Biochemist: The target is an antibiotic biosynthesis monooxygenase from Microvirga, possibly one domain of it. Target sequence: MYVVIRKFSNMRSVPEAARRAESGIGQILRQSPGFQSYHVFDCGNGAGGSITLFDSREAALAANEKALAWVRASLADLIQGEPEITAGEVLAAVKP
The binder is a 63-residue helical minibinder. Starting design: SRLRELIRELMAADDPMTLRRVLGELFGEPDREAAEEAIRRFIREHPDPELREIAREFLEEFF

A model of the two together, with the target as the first chain:
């Protein structure tokens, strides 16, 4: 299982970006092979990001490329610049 | 329906930022064929060539 975290700074509205992401790219990611979860989060002070979790590294990285392309095409009014990317293999997972 | 509302917003879009928002949300619609057809209609019929080109590029990349 593999996680990718995208962090953006200087966002004009994290709540509006989250709303658009849930109804747009999030619906496509949900249907992608190996999809586990997608979360959009608010860090405050114009910072925020998203987390994807997929069954494999290959699936996670493919989803990341699609997500970044979607952000550039769809959120240009809210986000300037590229995210900081953190990615890695999930070694332990605990759920409710 | 949400799809009908998005199509209305699409056809009424008169600036690039609104257009990109609506296109991004149409990408997530379950009825992909209807979303694609709406975008193709916009490209055929919208008076603004800049907005038509934005929609054409989106369609090519994502549909």
How does it sit?

Structural biologist: Its second helix does most of the work. There, Phe27 lies against the target's Ile28 and Trp70, Met17 reaches the loop at Ala76 and Asp77, and Glu25 forms a salt bridge with the target's Arg19 and a hydrogen bond with Ser23. Arg20 hydrogen-bonds to the backbone of Ala73, while the backbone of Gly24 does the same with Trp70. From the fourth helix, Phe58 and Phe62 cover Ala73, Ala69 and Trp70. Every complex and every verdict here is computed from predicted structures, not measured, so real binding remains unknown.

Biochemist: With that design as the template, take Glu25 to Tyr and Phe27 to Trp, both on the second helix. What happens?

Structural biologist: The design is a far poorer predicted binder, so the template stays. Glu25 gives up its charge beside Arg19, and Phe27 becomes a bulkier aromatic against Ile28 and Trp70. The model no longer places the complex reliably, so the new contacts can't be read. Lost charge pairing and extra bulk are both plausible reasons, and the two can't be separated.

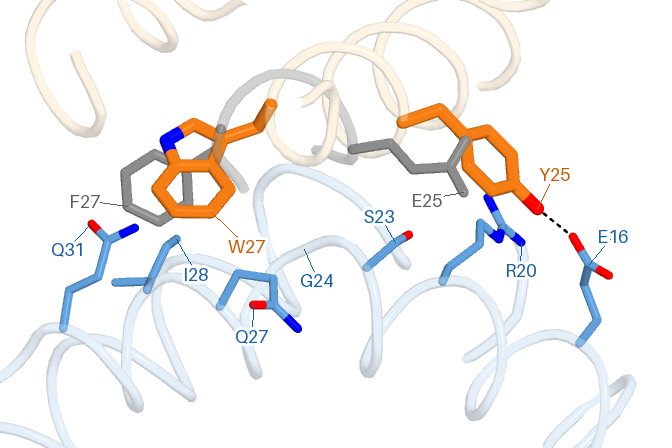
Phe27 to Trp and Glu25 to Tyr, with the old side chains gray, the new ones orange and target residues including Glu16, Arg20, Ser23 and Ile28 blue. Dashes in these pictures mark polar contacts in a single prediction; the text goes by what most predictions agree on, which may be fewer bonds.

Biochemist: What about Arg21 to Asn with Glu25 to Lys? In the template, Arg21 lies on the target's Arg20, with Arg19 also close.

Structural biologist: Computed binding goes down sharply, and the template holds. Lysine puts a positive charge where Glu25 paired with Arg19, so repulsion is a likely contributor. Asparagine removes a like charge from beside two arginines, which might have been expected to help, but no dependable pose survives to show what it does.

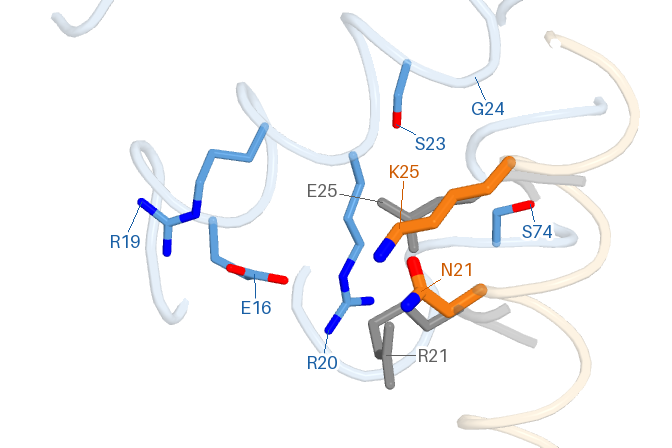
Arg21 to Asn and Glu25 to Lys, with the target's Glu16, Arg19, Arg20, Ser23, Gly24 and Ser74.

Biochemist: Next, Gly28 to Thr and Arg32 to Phe. Gly28 ends the second helix close to Ser23, Gly24, Gln27 and Ile28, and Arg32, on the third, only grazes Ile28.

Structural biologist: The pair is predicted to be strongly damaging, and the template is unchanged. The placement becomes unreliable. Threonine adds bulk where glycine left almost none, so crowding is a reasonable guess, though the phenylalanine may share the blame.

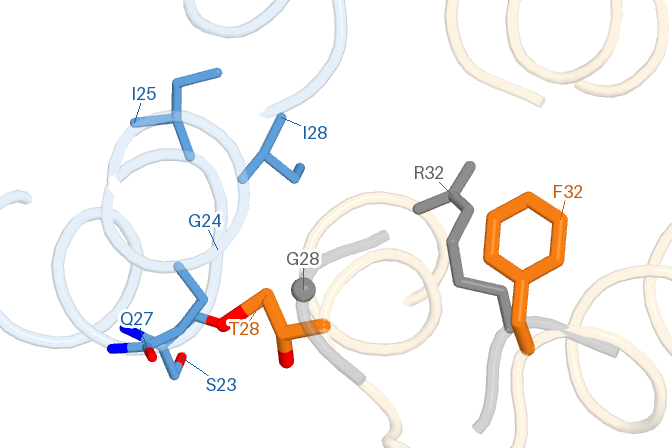
Gly28 to Thr and Arg32 to Phe, with the target's Ser23, Gly24, Ile25, Gln27 and Ile28.

Biochemist: Now Arg2 to Glu, on the first helix at the fringe near Ser23, together with Arg21 to Phe.

Structural biologist: This design is much less likely to bind, by the model, so nothing carries forward. Arg2 has only a marginal contact to lose. Phenylalanine at 21 swaps a charged side chain for a greasy one in a polar neighborhood, which may be the larger problem, but the pose is too uncertain to confirm it.

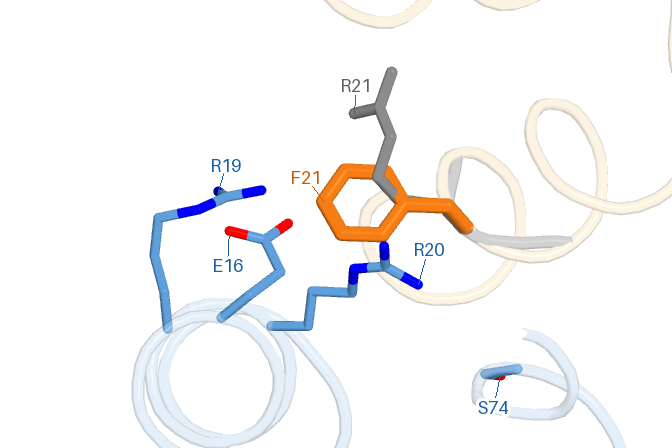
Arg21 to Phe, laid onto the earlier design's pose, with the target's Glu16, Arg19, Arg20 and Ser74.

Biochemist: Suppose Arg2 becomes Lys, keeping its charge, while Glu25 becomes Arg.

Structural biologist: That is a far poorer predicted binder too, and the template remains the starting design. Arginine at 25 would face the target's Arg19 with the same charge, and repulsion is the simplest inference. Again, no trustworthy arrangement emerges.

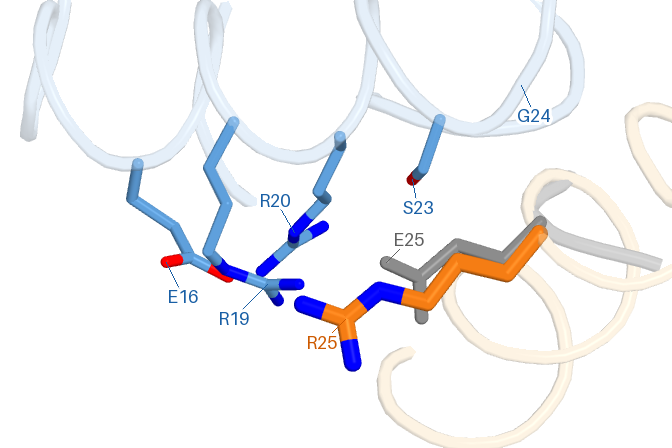
Glu25 to Arg, laid onto the earlier design's pose, with the target's Glu16, Arg19, Arg20, Ser23 and Gly24.

Biochemist: Consider Arg20 to Gly, which removes the side chain bonded to the backbone of Ala73, plus Glu29 to Leu, in a loop away from the target.

Structural biologist: Computed binding goes up by a large margin, and both substitutions enter the template. Gly20 now only brushes Ala73 and Ser74, and the backbone bond from Gly24 to Trp70 disappears. But the binder shifts: Arg21 reaches Asp77, an opposite charge, and leaves Arg19. Glu25 now touches Arg20, though it also sits near Glu16, a like charge. The smaller residue may permit the shift, but Leu29 arrived with it, so credit stays shared.

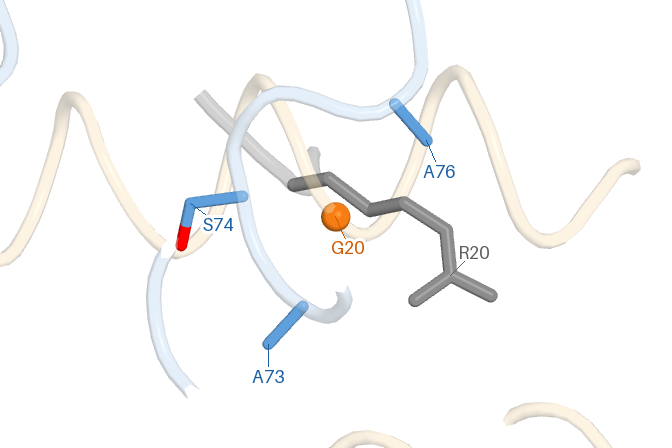
Arg20 to Gly, with the target's Ala73, Ser74 and Ala76.

Biochemist: On that new template, try Met17 to Leu and Phe62 to Leu. Phe62 now spans Ile28, Lys66, Ala69, Trp70 and Ala73, and Met17 still meets Ala76 and Asp77.

Structural biologist: The substitutions are predicted to be severely damaging together, and the template stands. Leucine is smaller than phenylalanine and has no ring to set against Trp70, a likely loss at such a broad contact. How much Leu17 adds is unclear, since the pose can't be trusted.

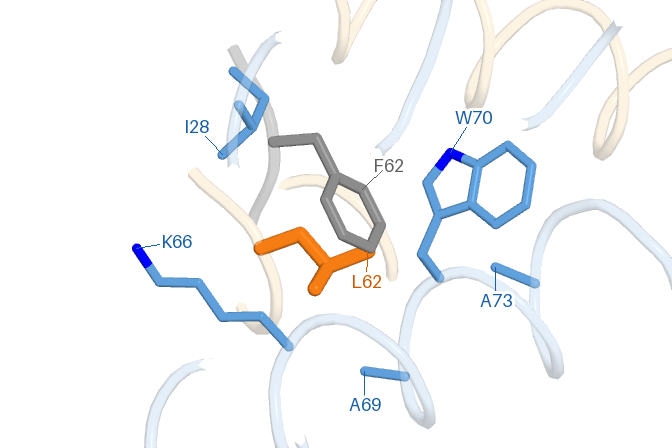
Phe62 to Leu, with the target's Ile28, Lys66, Ala69, Trp70 and Ala73.

Biochemist: How about Met17 to Gly with Glu61 to Met? Glu61, on the fourth helix, makes a salt bridge to Lys66 and a backbone hydrogen bond to it.

Structural biologist: It is a poorer predicted binder, by a plain margin, so neither is kept. Here the contacts are readable. Gly17 reaches nothing, Met61 loses both links to Lys66 and merely skims Ala69, and Phe62 lets go of Lys66. A missing side chain at one site and a missing charge at the other fit the decline.

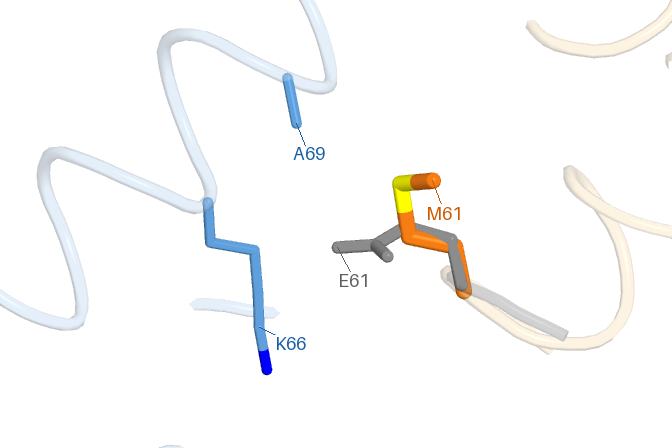
Glu61 to Met, with the target's Lys66 and Ala69.

Biochemist: Then Arg21 to Tyr, where the arginine touches Arg20 and Asp77, and Phe58 to Leu, where the ring covers Trp70 and Ala73.

Structural biologist: The model rates this design far less likely to bind, and the template is untouched. Tyrosine can't supply the positive charge near Asp77, and leucine offers less surface to Trp70. Either could matter, and the unreliable pose doesn't say which does.

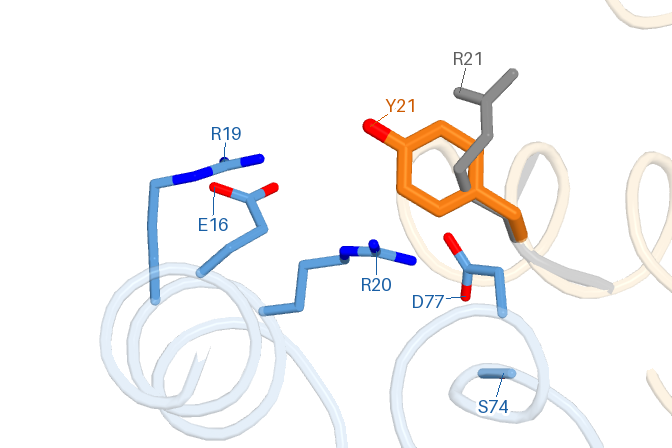
Arg21 to Tyr, laid onto the earlier design's pose, with the target's Glu16, Arg19, Arg20, Ser74 and Asp77.

Biochemist: And Glu25 to Gln, a near match in size without the charge, alongside Phe62 to Val?

Structural biologist: Computed binding drops heavily, so the template stays put. Glu25 pairs with Arg19 but sits near Glu16, so neutralizing it could cut both ways. Valine is much smaller than phenylalanine and probably leaves the ground around Trp70 poorly covered. The placement itself is lost.

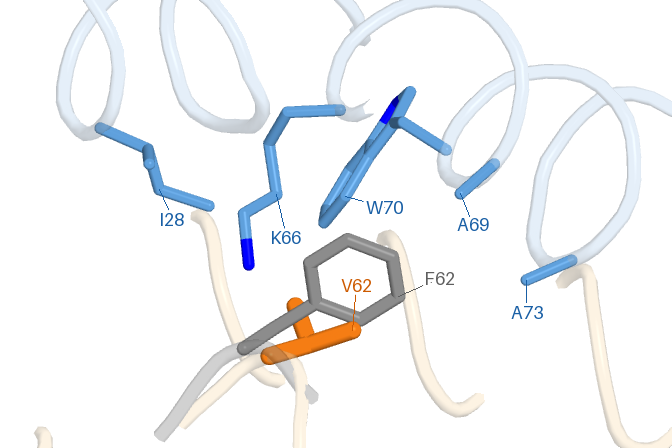
Phe62 to Val, laid onto the earlier design's pose, with the target's Ile28, Lys66, Ala69, Trp70 and Ala73.

Biochemist: Try Met17 to Thr, then, with Glu36 to Lys on the third helix, clear of the target.

Structural biologist: This is a better predicted binder, and both changes join the template. Thr17 still meets Ala76 and Asp77, and a smaller, more polar side chain plausibly suits that loop. The gain comes despite the loss of two salt bridges, Glu25 with Arg19 and Glu61 with Lys66. Lys36 touches nothing, but its share can't be ruled out.

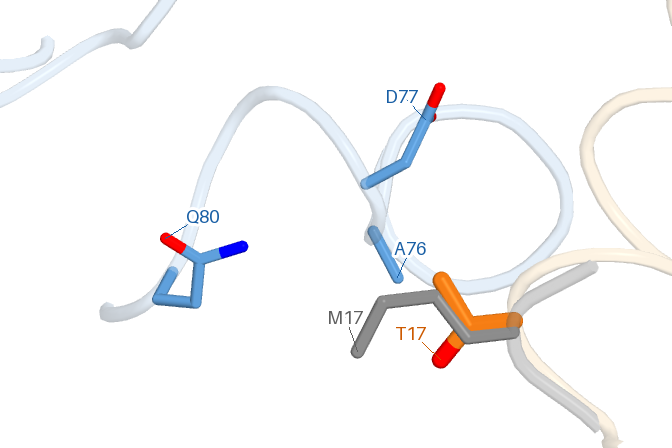
Met17 to Thr, with the target's Ala76, Asp77 and Gln80.

Biochemist: Two positions without target contacts come next: Pro16 to Lys, at the start of the second helix, and Ile54 to Ala, on the fourth.

Structural biologist: The pair is predicted to be advantageous, and the template takes on both. Neither new residue touches the target. The salt bridge between Glu61 and Lys66 returns, and Arg21 is no longer crowded by the like charge of Arg20, though Glu25 loses its contact with Arg20. Those shifts are indirect, and the contacts don't really explain the gain.

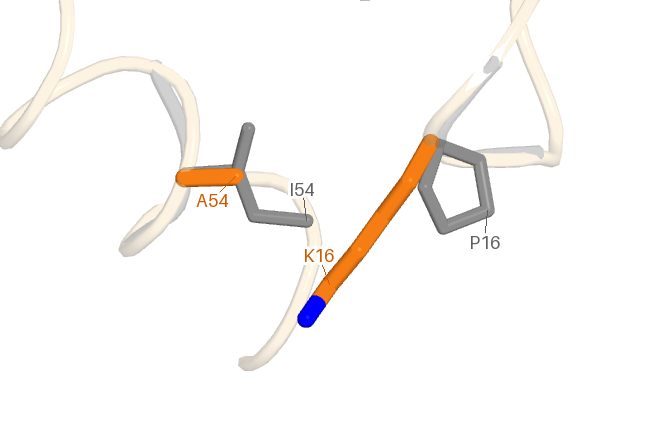
Pro16 to Lys and Ile54 to Ala, with no target residue close enough to be drawn.

Biochemist: From there, Thr17 to Leu and Arg21 to Trp, both near Asp77?

Structural biologist: Together they make a far poorer predicted binder, and the template keeps Thr17 and Arg21. Two polar side chains become greasy ones, one of them very large, beside a charged aspartate. That mismatch is a fair inference, but no dependable pose remains to test it.

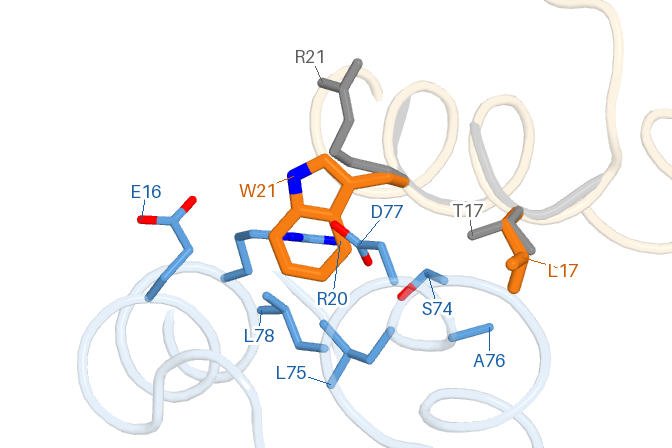
Arg21 to Trp and Thr17 to Leu, laid onto the earlier design's pose, with target residues including Arg20, Ser74, Ala76 and Asp77.

Biochemist: What do Phe27 to Tyr and Phe62 to Leu do?

Structural biologist: They are predicted to be highly damaging, and the template is retained. Tyr27 still covers Ile28 and Trp70, trading Gly24 for Ile25. Leu62 keeps Ala69 and Trp70 but loses Ile28, Lys66 and Ala73, as a smaller side chain might. Arg21 also leaves Asp77. New backbone hydrogen bonds, from Gly20 to Ser74 and from Gly24 to Trp70, don't make up for this in the prediction.

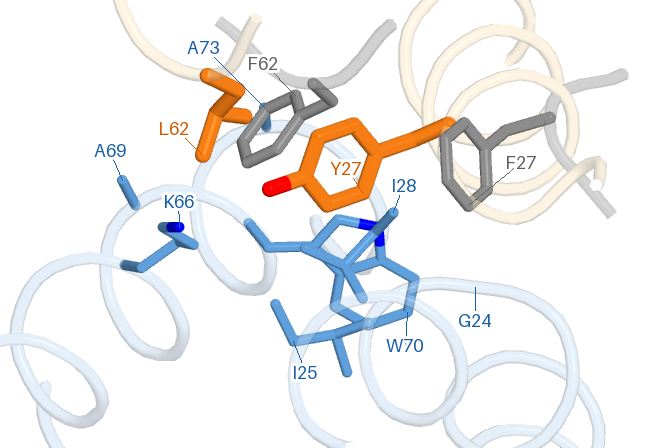
Phe27 to Tyr and Phe62 to Leu, with target residues including Ile28, Lys66, Ala69, Trp70 and Ala73.

Biochemist: Now Thr17 to Glu and Phe27 to Leu.

Structural biologist: Computed binding falls a long way, and the template is as before. Glu17 still touches Ala76 and Asp77, but brings a negative charge to an aspartate. Leu27 holds Gly24 and Ile28 yet loses Trp70, which Phe58 also gives up. Repulsion and the missing ring are both credible causes.

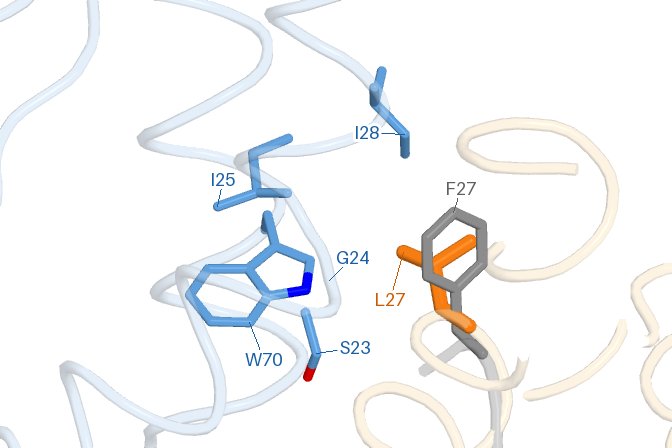
Phe27 to Leu, with the target's Ser23, Gly24, Ile25, Ile28 and Trp70.

Biochemist: And Gly20 to Asn with Gly24 to Glu? Both glycines lie close to Ser74, Gly20 also near Ala73 and Gly24 near Trp70.

Structural biologist: By the model, this design is much less likely to bind, so the template keeps both glycines. Each substitution adds bulk where the helix runs close to the target, and crowding is the likeliest reason, although the pose is too doubtful to show it.

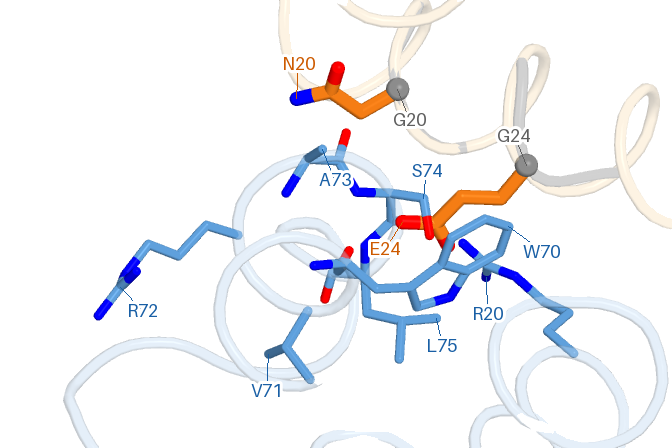
Gly24 to Glu and Gly20 to Asn, laid onto the earlier design's pose, with target residues including Trp70, Ala73 and Ser74.

Biochemist: Which design stands at the end, and what does it carry?

Structural biologist: The best is the template with Pro16 to Lys, Met17 to Thr, Arg20 to Gly, Glu29 to Leu, Glu36 to Lys and Ile54 to Ala, a far better predicted binder than the starting design. Final design: SRLRELIRELMAADDKTTLGRVLGELFGLPDREAAKEAIRRFIREHPDPELREAAREFLEEFF

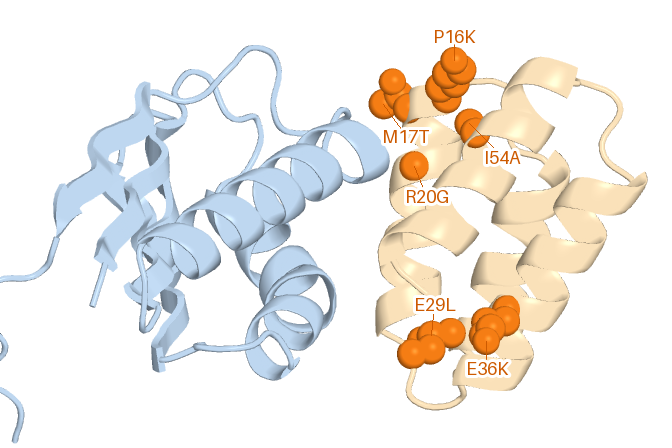
The whole final complex, with the target pale blue, the binder pale orange and the side chains that differ from the start shown as orange spheres.

Biochemist: So what does this target want from a binder?

Structural biologist: The predictions favor phenylalanine at 27, 58 and 62, set around the target's Trp70, with Ile28, Ala69 and Ala73 nearby. Every replacement tried there, whether smaller or a different aromatic, came in a design that fared far worse. Near Asp77, they favor arginine at 21 and a small polar residue at 17: threonine did better than methionine, while designs with glycine, leucine or glutamate there fell behind. Glu61 is worth keeping opposite Lys66. Glu25 is also best left alone, though its salt bridge is absent from the final design and its role is unclear. Where the second helix runs close, at 20, 24 and 28, glycine looks safest.

Biochemist: And what should be avoided?

Structural biologist: Positive charge at 25, greasy side chains at 21, negative charge at 17 and added bulk on those glycines. All of this keeps some doubt, because the substitutions always came in pairs. The changes at 16, 29, 36 and 54 touch nothing on the target, so their part in the predicted gains remains open.